# Tuning a nanobody against a HigA antitoxin

The target was a HigA family addiction module antitoxin from Bilophila, possibly a single domain of it, and the binder was a 124-residue nanobody. All structures and binding effects here were computed rather than measured.

Target sequence: MRVRTHPGEILLKEFLKPMYITPHALAIALGVPATSIADIVHQRRAATADTAAQLSRYFGTKPDFWLNLQSAHDISAAERDKAAEL

Starting nanobody: QVKLEESGGGSVQTGGSLRLTCAASGRTISTYNMGWFRQAPGKEREFVSGINRNGIPLGYADSVKGRFTISRDNAKNTVDLQMNSLKPEDTAIYYCAAGYGYISIARLENEGYWGQGTQVTVSS

In silico complex, binder last:
Amino acid sequence: MRVRTHPGEILLKEFLKPMYITPHALAIALGVPATSIADIVHQRRAATADTAAQLSRYFGTKPDFWLNLQSAHDISAAERDKAAEL
Amino acid sequence: QVKLEESGGGSVQTGGSLRLTCAASGRTISTYNMGWFRQAPGKEREFVSGINRNGIPLGYADSVKGRFTISRDNAKNTVDLQMNSLKPEDTAIYYCAAGYGYISIARLENEGYWGQGTQVTVSS
């Protein structure tokens, strides 16, 4: 029962920190509210399809990279929660 | 496979400018994220700047912000680093690196193709 890594952790550790990009600077670059990026990084908010597409274009990842991470996280979390209810 | 060769290094005085070019061969870099790294004597290699496959810069190290500009030309298969207002602390071997066109610039240290480096020396 292992929850897959939240896309916010990947965004922070693999992209933002190594490239000296703050969540605030990223929000400006994407034209989204600063709280949206901060909440994704702190794993309080899911990456929506629109934000995921913007991240893919900005970082040069495949178009579905961020949504696949989000889906894998959400499905694994749901499976863990269902197992705990039994 | 992609092969990377850095050029444009050399010696300059403090306040001077250099332009580094990373020329790629063997494969187009159009789908690759590209980065510049540097290693001063006795120090670990550090990130300088990155650029995505669409030509948008992916950050600059704090120590170089405002002085260095990364750019790419996919038609020429090159990535450049324009270095202005150079300081003695910029003295290092500068390395160009390419990612497989899909992963964060941060992954270049583990999975990337690397050039052999070009020496930049800034005298005081």

Residues are numbered sequentially along each chain, not by an antibody scheme.

The starting design sat across two stretches of the target, E14 to Y20 and R57 to T61. The nanobody's N33, N52 and R53 hydrogen-bonded to the backbone of the second stretch, while its L58 rested against target M19, Y58 and F59. Framework residues F47, A61 and D62 gathered around target Y20. CDR3 lay along target E14, P18 and M19, with its R107 forming a salt bridge to E14.

Each mutant was made from the incumbent, the best design so far, and compared with it.

## 1. I56->L

With I56->L in CDR2, the nanobody was predicted to associate about as readily as the incumbent. Leucine lay against target Y58 just as isoleucine had, suggesting that either hydrophobic shape suits that ring. Elsewhere, binder Y102 gained contact with target T61, and binder N52 lost its bond to target R57. The incumbent stayed.

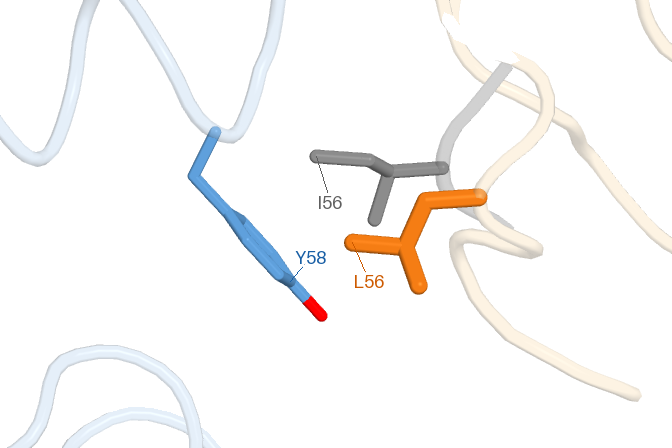
I56->L beside target Y58, with the old side chain in gray, the new one in orange and the target in blue. In every panel, a dashed line is a polar contact in that particular model; the text counts only contacts that most of the models share.

## 2. P57->L

The CDR2 replacement P57->L destabilized the modelled complex and was dropped. Proline had only grazed target Y58, and the leucine mutant could not be docked with confidence. Extra bulk or the loss of proline's rigidity might have been responsible.

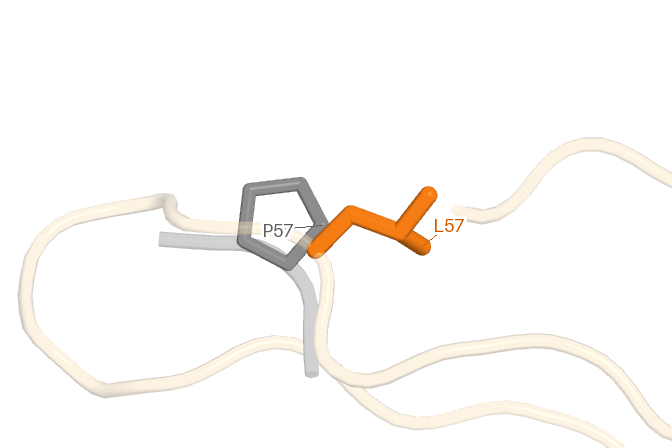
P57->L, with no target residue close enough to draw.

## 3. P57->A

P57->A made for an essentially unchanged binder in the prediction, and was not kept. Alanine brushed target Y58 as lightly as proline had. Since it also lacks the ring, leucine's trouble was more likely size.

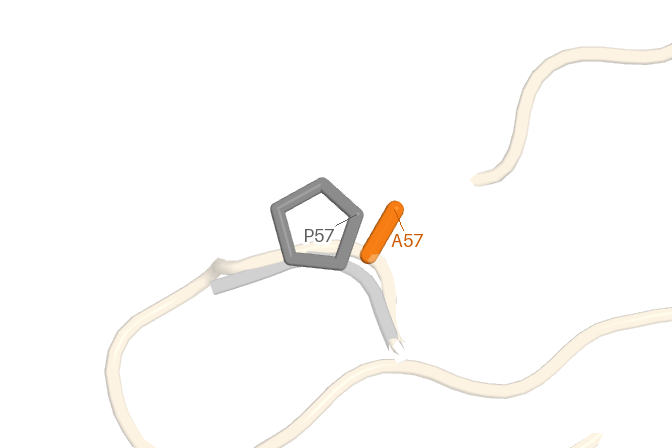
P57->A, with no target residue in range.

## 4. A106->H

The affinity of the CDR3 mutant A106->H was estimated to be close to the incumbent's. Alanine had rested on target P18, whereas histidine found no lasting contact. Binder S104 picked up P18 instead, perhaps compensating. Alanine stayed.

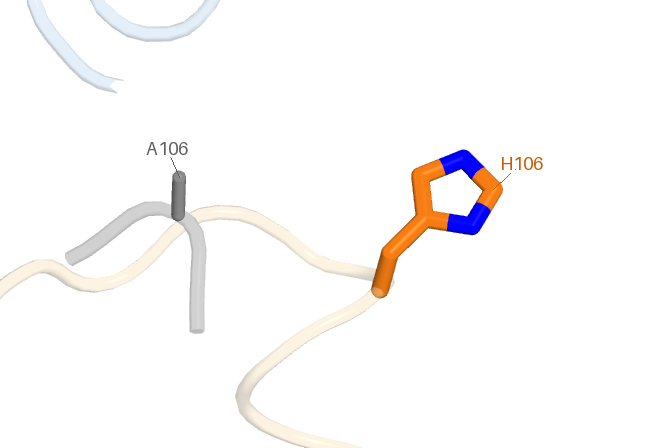
A106->H, with the old binder laid onto the new pose and no target residue near enough to show.

## 5. N52->Y

The CDR2 mutant N52->Y was predicted to associate less readily than the incumbent. Asparagine had hydrogen-bonded to the backbone of target R57 and Y58; with tyrosine, no reliable pose emerged. A long aromatic side chain probably could not reproduce the small amide's bonding geometry, and it was discarded.

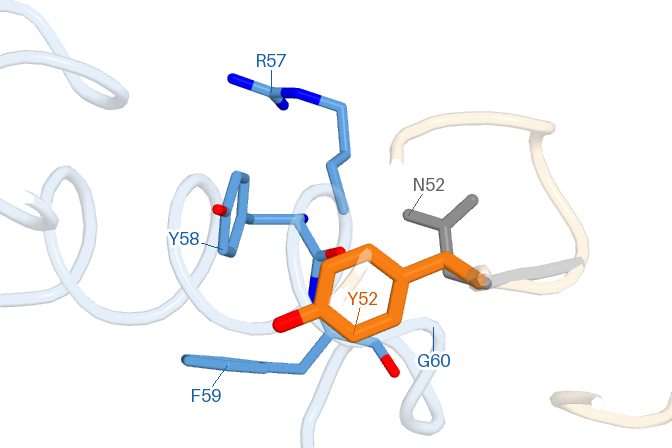
N52->Y laid onto the earlier pose, beside target R57, Y58, F59 and G60.

## 6. G59->T

G59->T, also in CDR2, destabilized the computed complex and was set aside. Glycine had just skimmed target M19 and I21, and the mutant's placement was uncertain. There may be little room for a branched side chain here, or the strand may need glycine's conformational freedom.

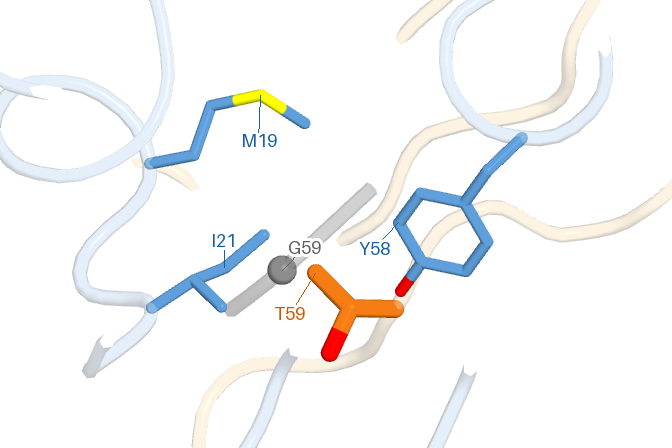
G59->T with target M19, I21 and Y58.

## 7. A106->G

A106->G made for a worse predicted binder, so alanine remained. The methyl group that had touched target P18 was gone, and the mutant had no dependable pose. Histidine had given up that contact without penalty, so a floppier CDR3 is a likelier explanation than lost packing alone.

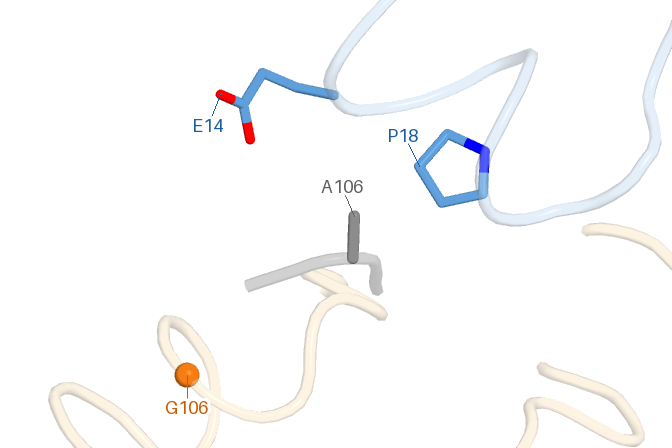
A106->G laid onto the earlier pose, near target E14 and P18.

## 8. N52->T

Estimated affinity fell below the incumbent's with N52->T, which was not retained. Asparagine's bonds to the target backbone at R57 and Y58 again gave way to an uncertain pose. Threonine is small and polar, so the amide's particular reach and shape seem to matter.

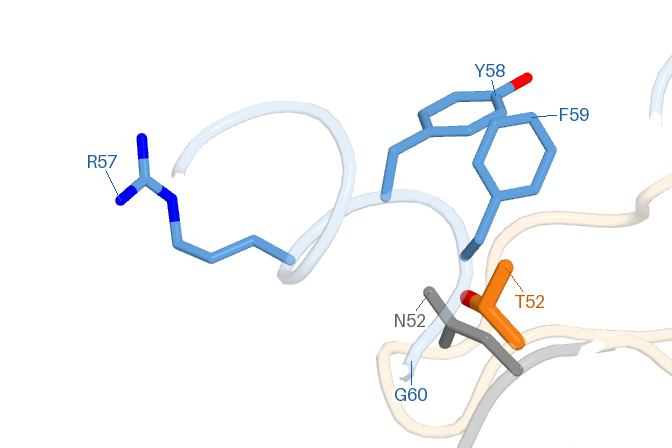
N52->T with target R57, Y58, F59 and G60.

## 9. Y102->S

With Y102->S in CDR3, the nanobody was predicted to associate far more readily, and this mutant became the incumbent. Tyrosine had hardly reached target T61. Serine engaged the other stretch, hydrogen-bonding to the backbone of target E14 and nestling against F15. Its small size probably let the loop approach closely enough to use the hydroxyl.

The effects spread. Binder P57 gained a backbone hydrogen bond to target Y58 and binder S104 settled on target P18, although binder N52 lost its bond to target R57.

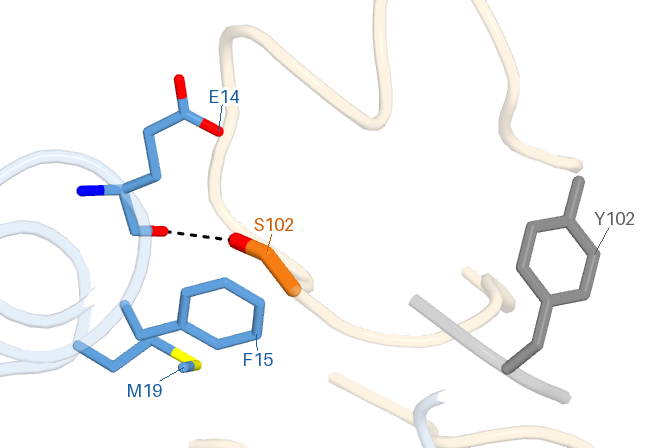
Y102->S with target E14, F15 and M19, the old binder laid onto the new pose.

## 10. N33->D

N33->D in CDR1 severely destabilized the predicted complex and was dropped. Asparagine had hydrogen-bonded to the backbone of target F59, and the mutant yielded no trustworthy pose. Aspartate has nearly the same shape, but it is charged and cannot donate a hydrogen bond, a poor match if the partner is a backbone carbonyl.

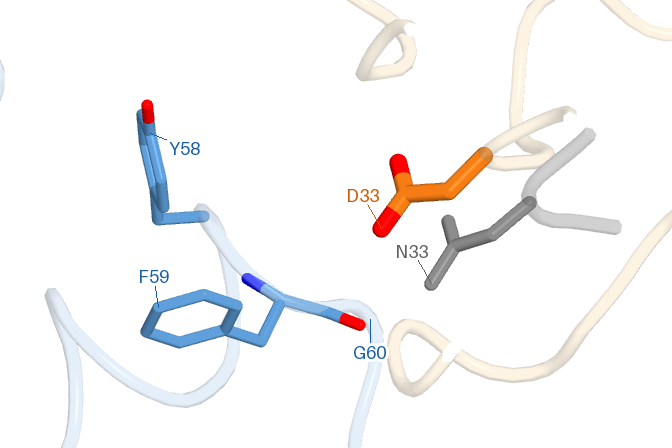
N33->D with target Y58, F59 and G60.

## 11. N110->D

N110->D in CDR3 made for much the same binder computationally, and the incumbent stood. Neither residue held a contact with the target, which probably explains why the swap that was so costly at binder position 33 passed unnoticed here.

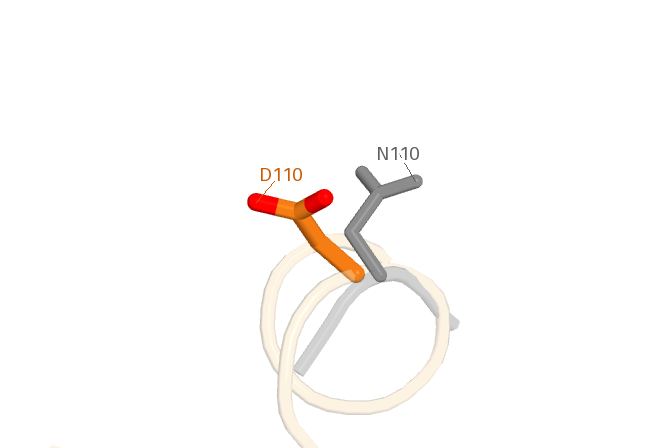
N110->D, with no target residue close enough to draw.

## 12. T31->D

The CDR1 mutant T31->D had an estimated affinity near the incumbent's and was not carried forward. Neither threonine nor aspartate steadily engaged the target, so the new charge presumably faced solvent.

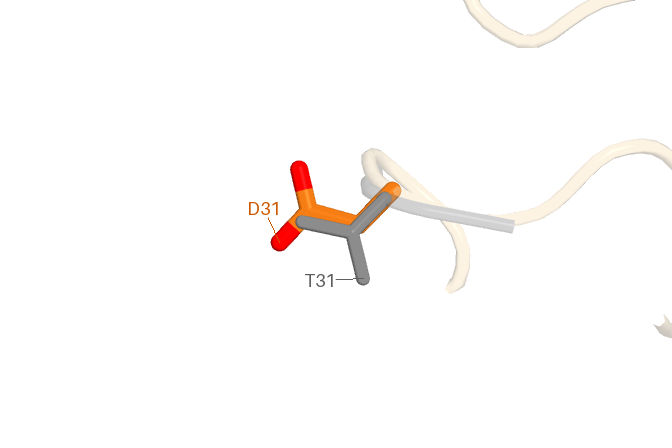
T31->D, with no target residue in range.

## 13. L58->M

The CDR2 mutant L58->M was predicted to associate more readily and took over as incumbent, carrying S102 with it. Methionine lay against target Y58 and F59, as leucine had, while binder G101 gained a backbone-to-backbone hydrogen bond with target F59. The flexible, unbranched side chain may have fitted the aromatic pair more comfortably, letting CDR3 settle closer.

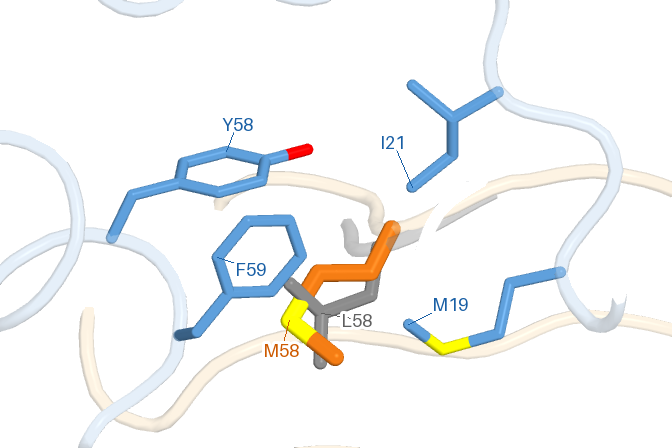
L58->M with target M19, I21, Y58 and F59.

## 14. S102->E

S102->E greatly destabilized the modelled complex, and serine stayed. Serine had bonded to the backbone of target E14 and touched F15; the glutamate mutant could not be placed reliably. Glutamate is longer, lacks the hydroxyl and would bring a negative charge close to E14, any of which could have hurt.

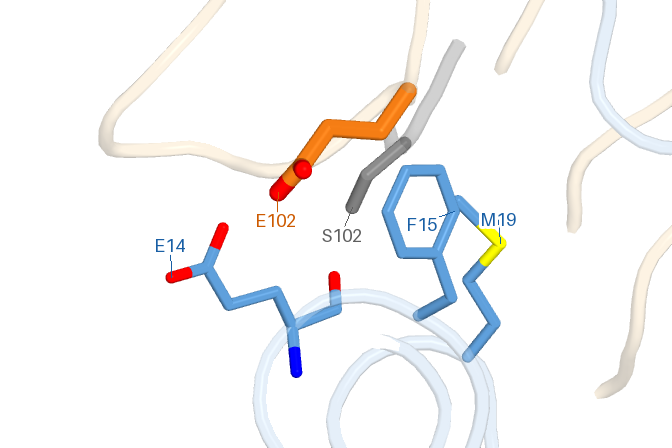
S102->E with target E14, F15 and M19.

## 15. N33->D

Repeated on the incumbent that now carried M58, N33->D made for a far worse predicted binder. Asparagine's bond to the backbone of target F59 was once more exchanged for an unresolved pose. The extra hydrogen bond from binder G101 in this background apparently offered no protection, and asparagine was retained.

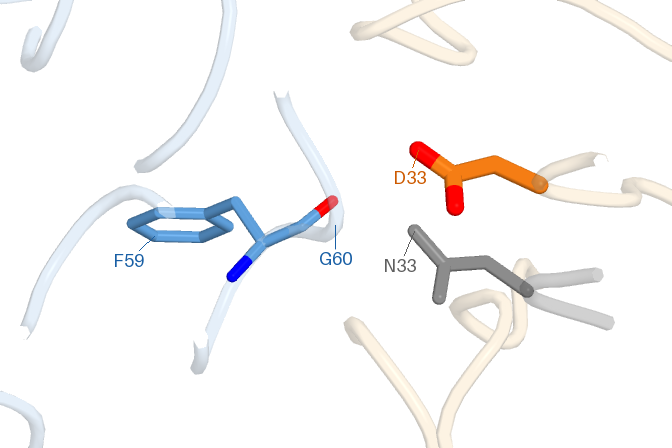
N33->D with target F59 and G60.

## 16. I105->P

With I105->P in CDR3, estimated affinity stayed close to the incumbent's. Isoleucine had touched target M19 in the starting design but no longer held a regular contact, and proline made none either. The loop seemed to tolerate the stiffer backbone, but the replacement was not kept.

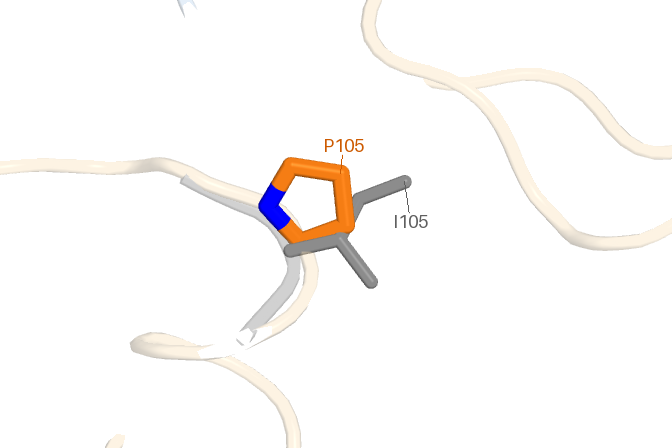
I105->P, with no target residue near enough to show.

## 17. S102->L

The S102->L mutant was predicted to associate less readily than the incumbent and was discarded. Leucine pressed against target E14 and F15 but could not make serine's hydrogen bond, and binder G101 lost its bond to target F59. Hydrophobic bulk seemed a poor substitute for a small polar group.

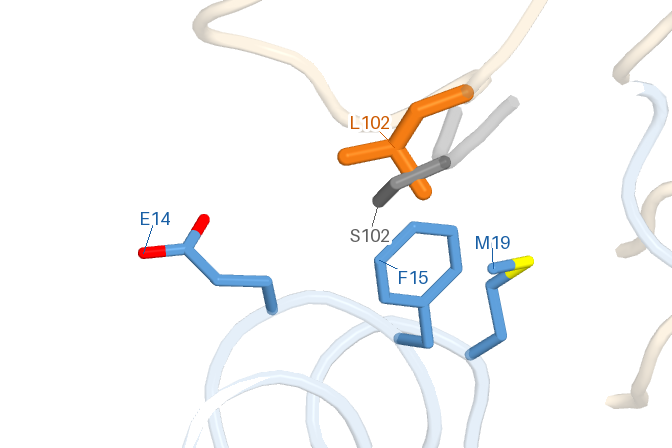
S102->L with target E14, F15 and M19.

## 18. P57->R

P57->R sharply destabilized the computed complex, so proline remained. Its backbone had hydrogen-bonded to target Y58, whereas the arginine mutant had no convincing pose. Alongside the earlier leucine and alanine results, this suggests limited room for a large side chain, with charge perhaps adding to the cost.

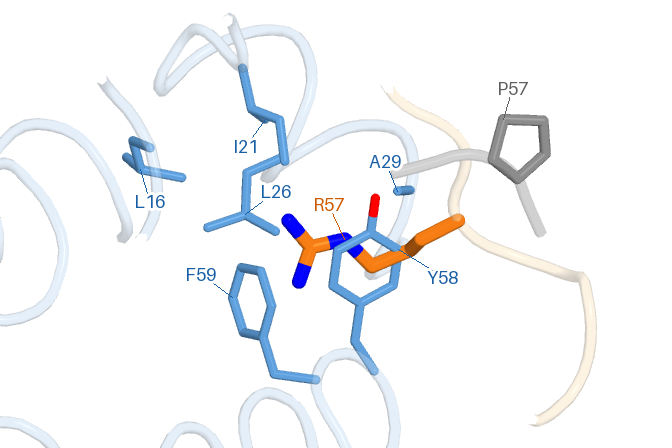
P57->R laid onto the earlier pose, with target L16, I21, L26, A29, Y58 and F59.

## The resulting design

The best design overall carried L58->M/Y102->S. It was predicted to bind far better than the start, with moderate confidence in its modelled interface.

Final nanobody: QVKLEESGGGSVQTGGSLRLTCAASGRTISTYNMGWFRQAPGKEREFVSGINRNGIPMGYADSVKGRFTISRDNAKNTVDLQMNSLKPEDTAIYYCAAGYGSISIARLENEGYWGQGTQVTVSS

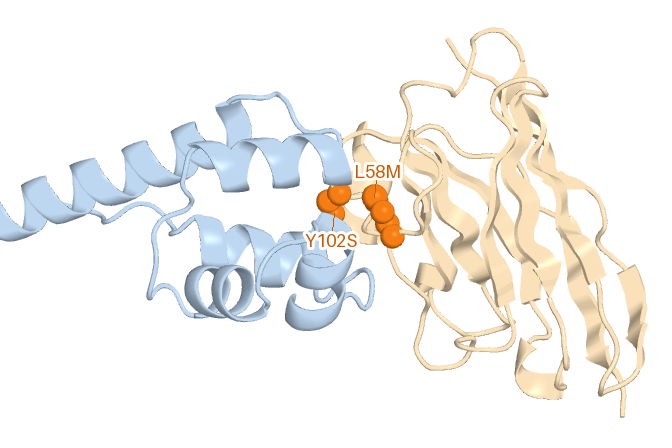
The whole final complex, with the target in pale blue, the binder in pale orange and the changed side chains as orange spheres.

## What this target wants

The predictions favor compact, neutral side chains that reach the target's backbone: asparagine at binder position 33 for target F59, asparagine at 52 for target Y58, and serine at 102 for target E14. The backbones of binder P57 and G101 added bonds to target Y58 and F59, respectively.

Around those bonds, the models favor methionine over leucine at binder position 58, against the target's aromatic Y58 and F59. Binder F47, A61 and D62 covered target Y20, I103 met target M19, and S104 met target P18, though none of these was varied.

The predictions also favor keeping binder position 57 small and 59 as glycine. They argue against acidic residues at 33 and 102, bulk at 102, tyrosine or threonine at 52, and glycine at 106. The replacements tried at 31, 56, 105 and 110 made little computed difference.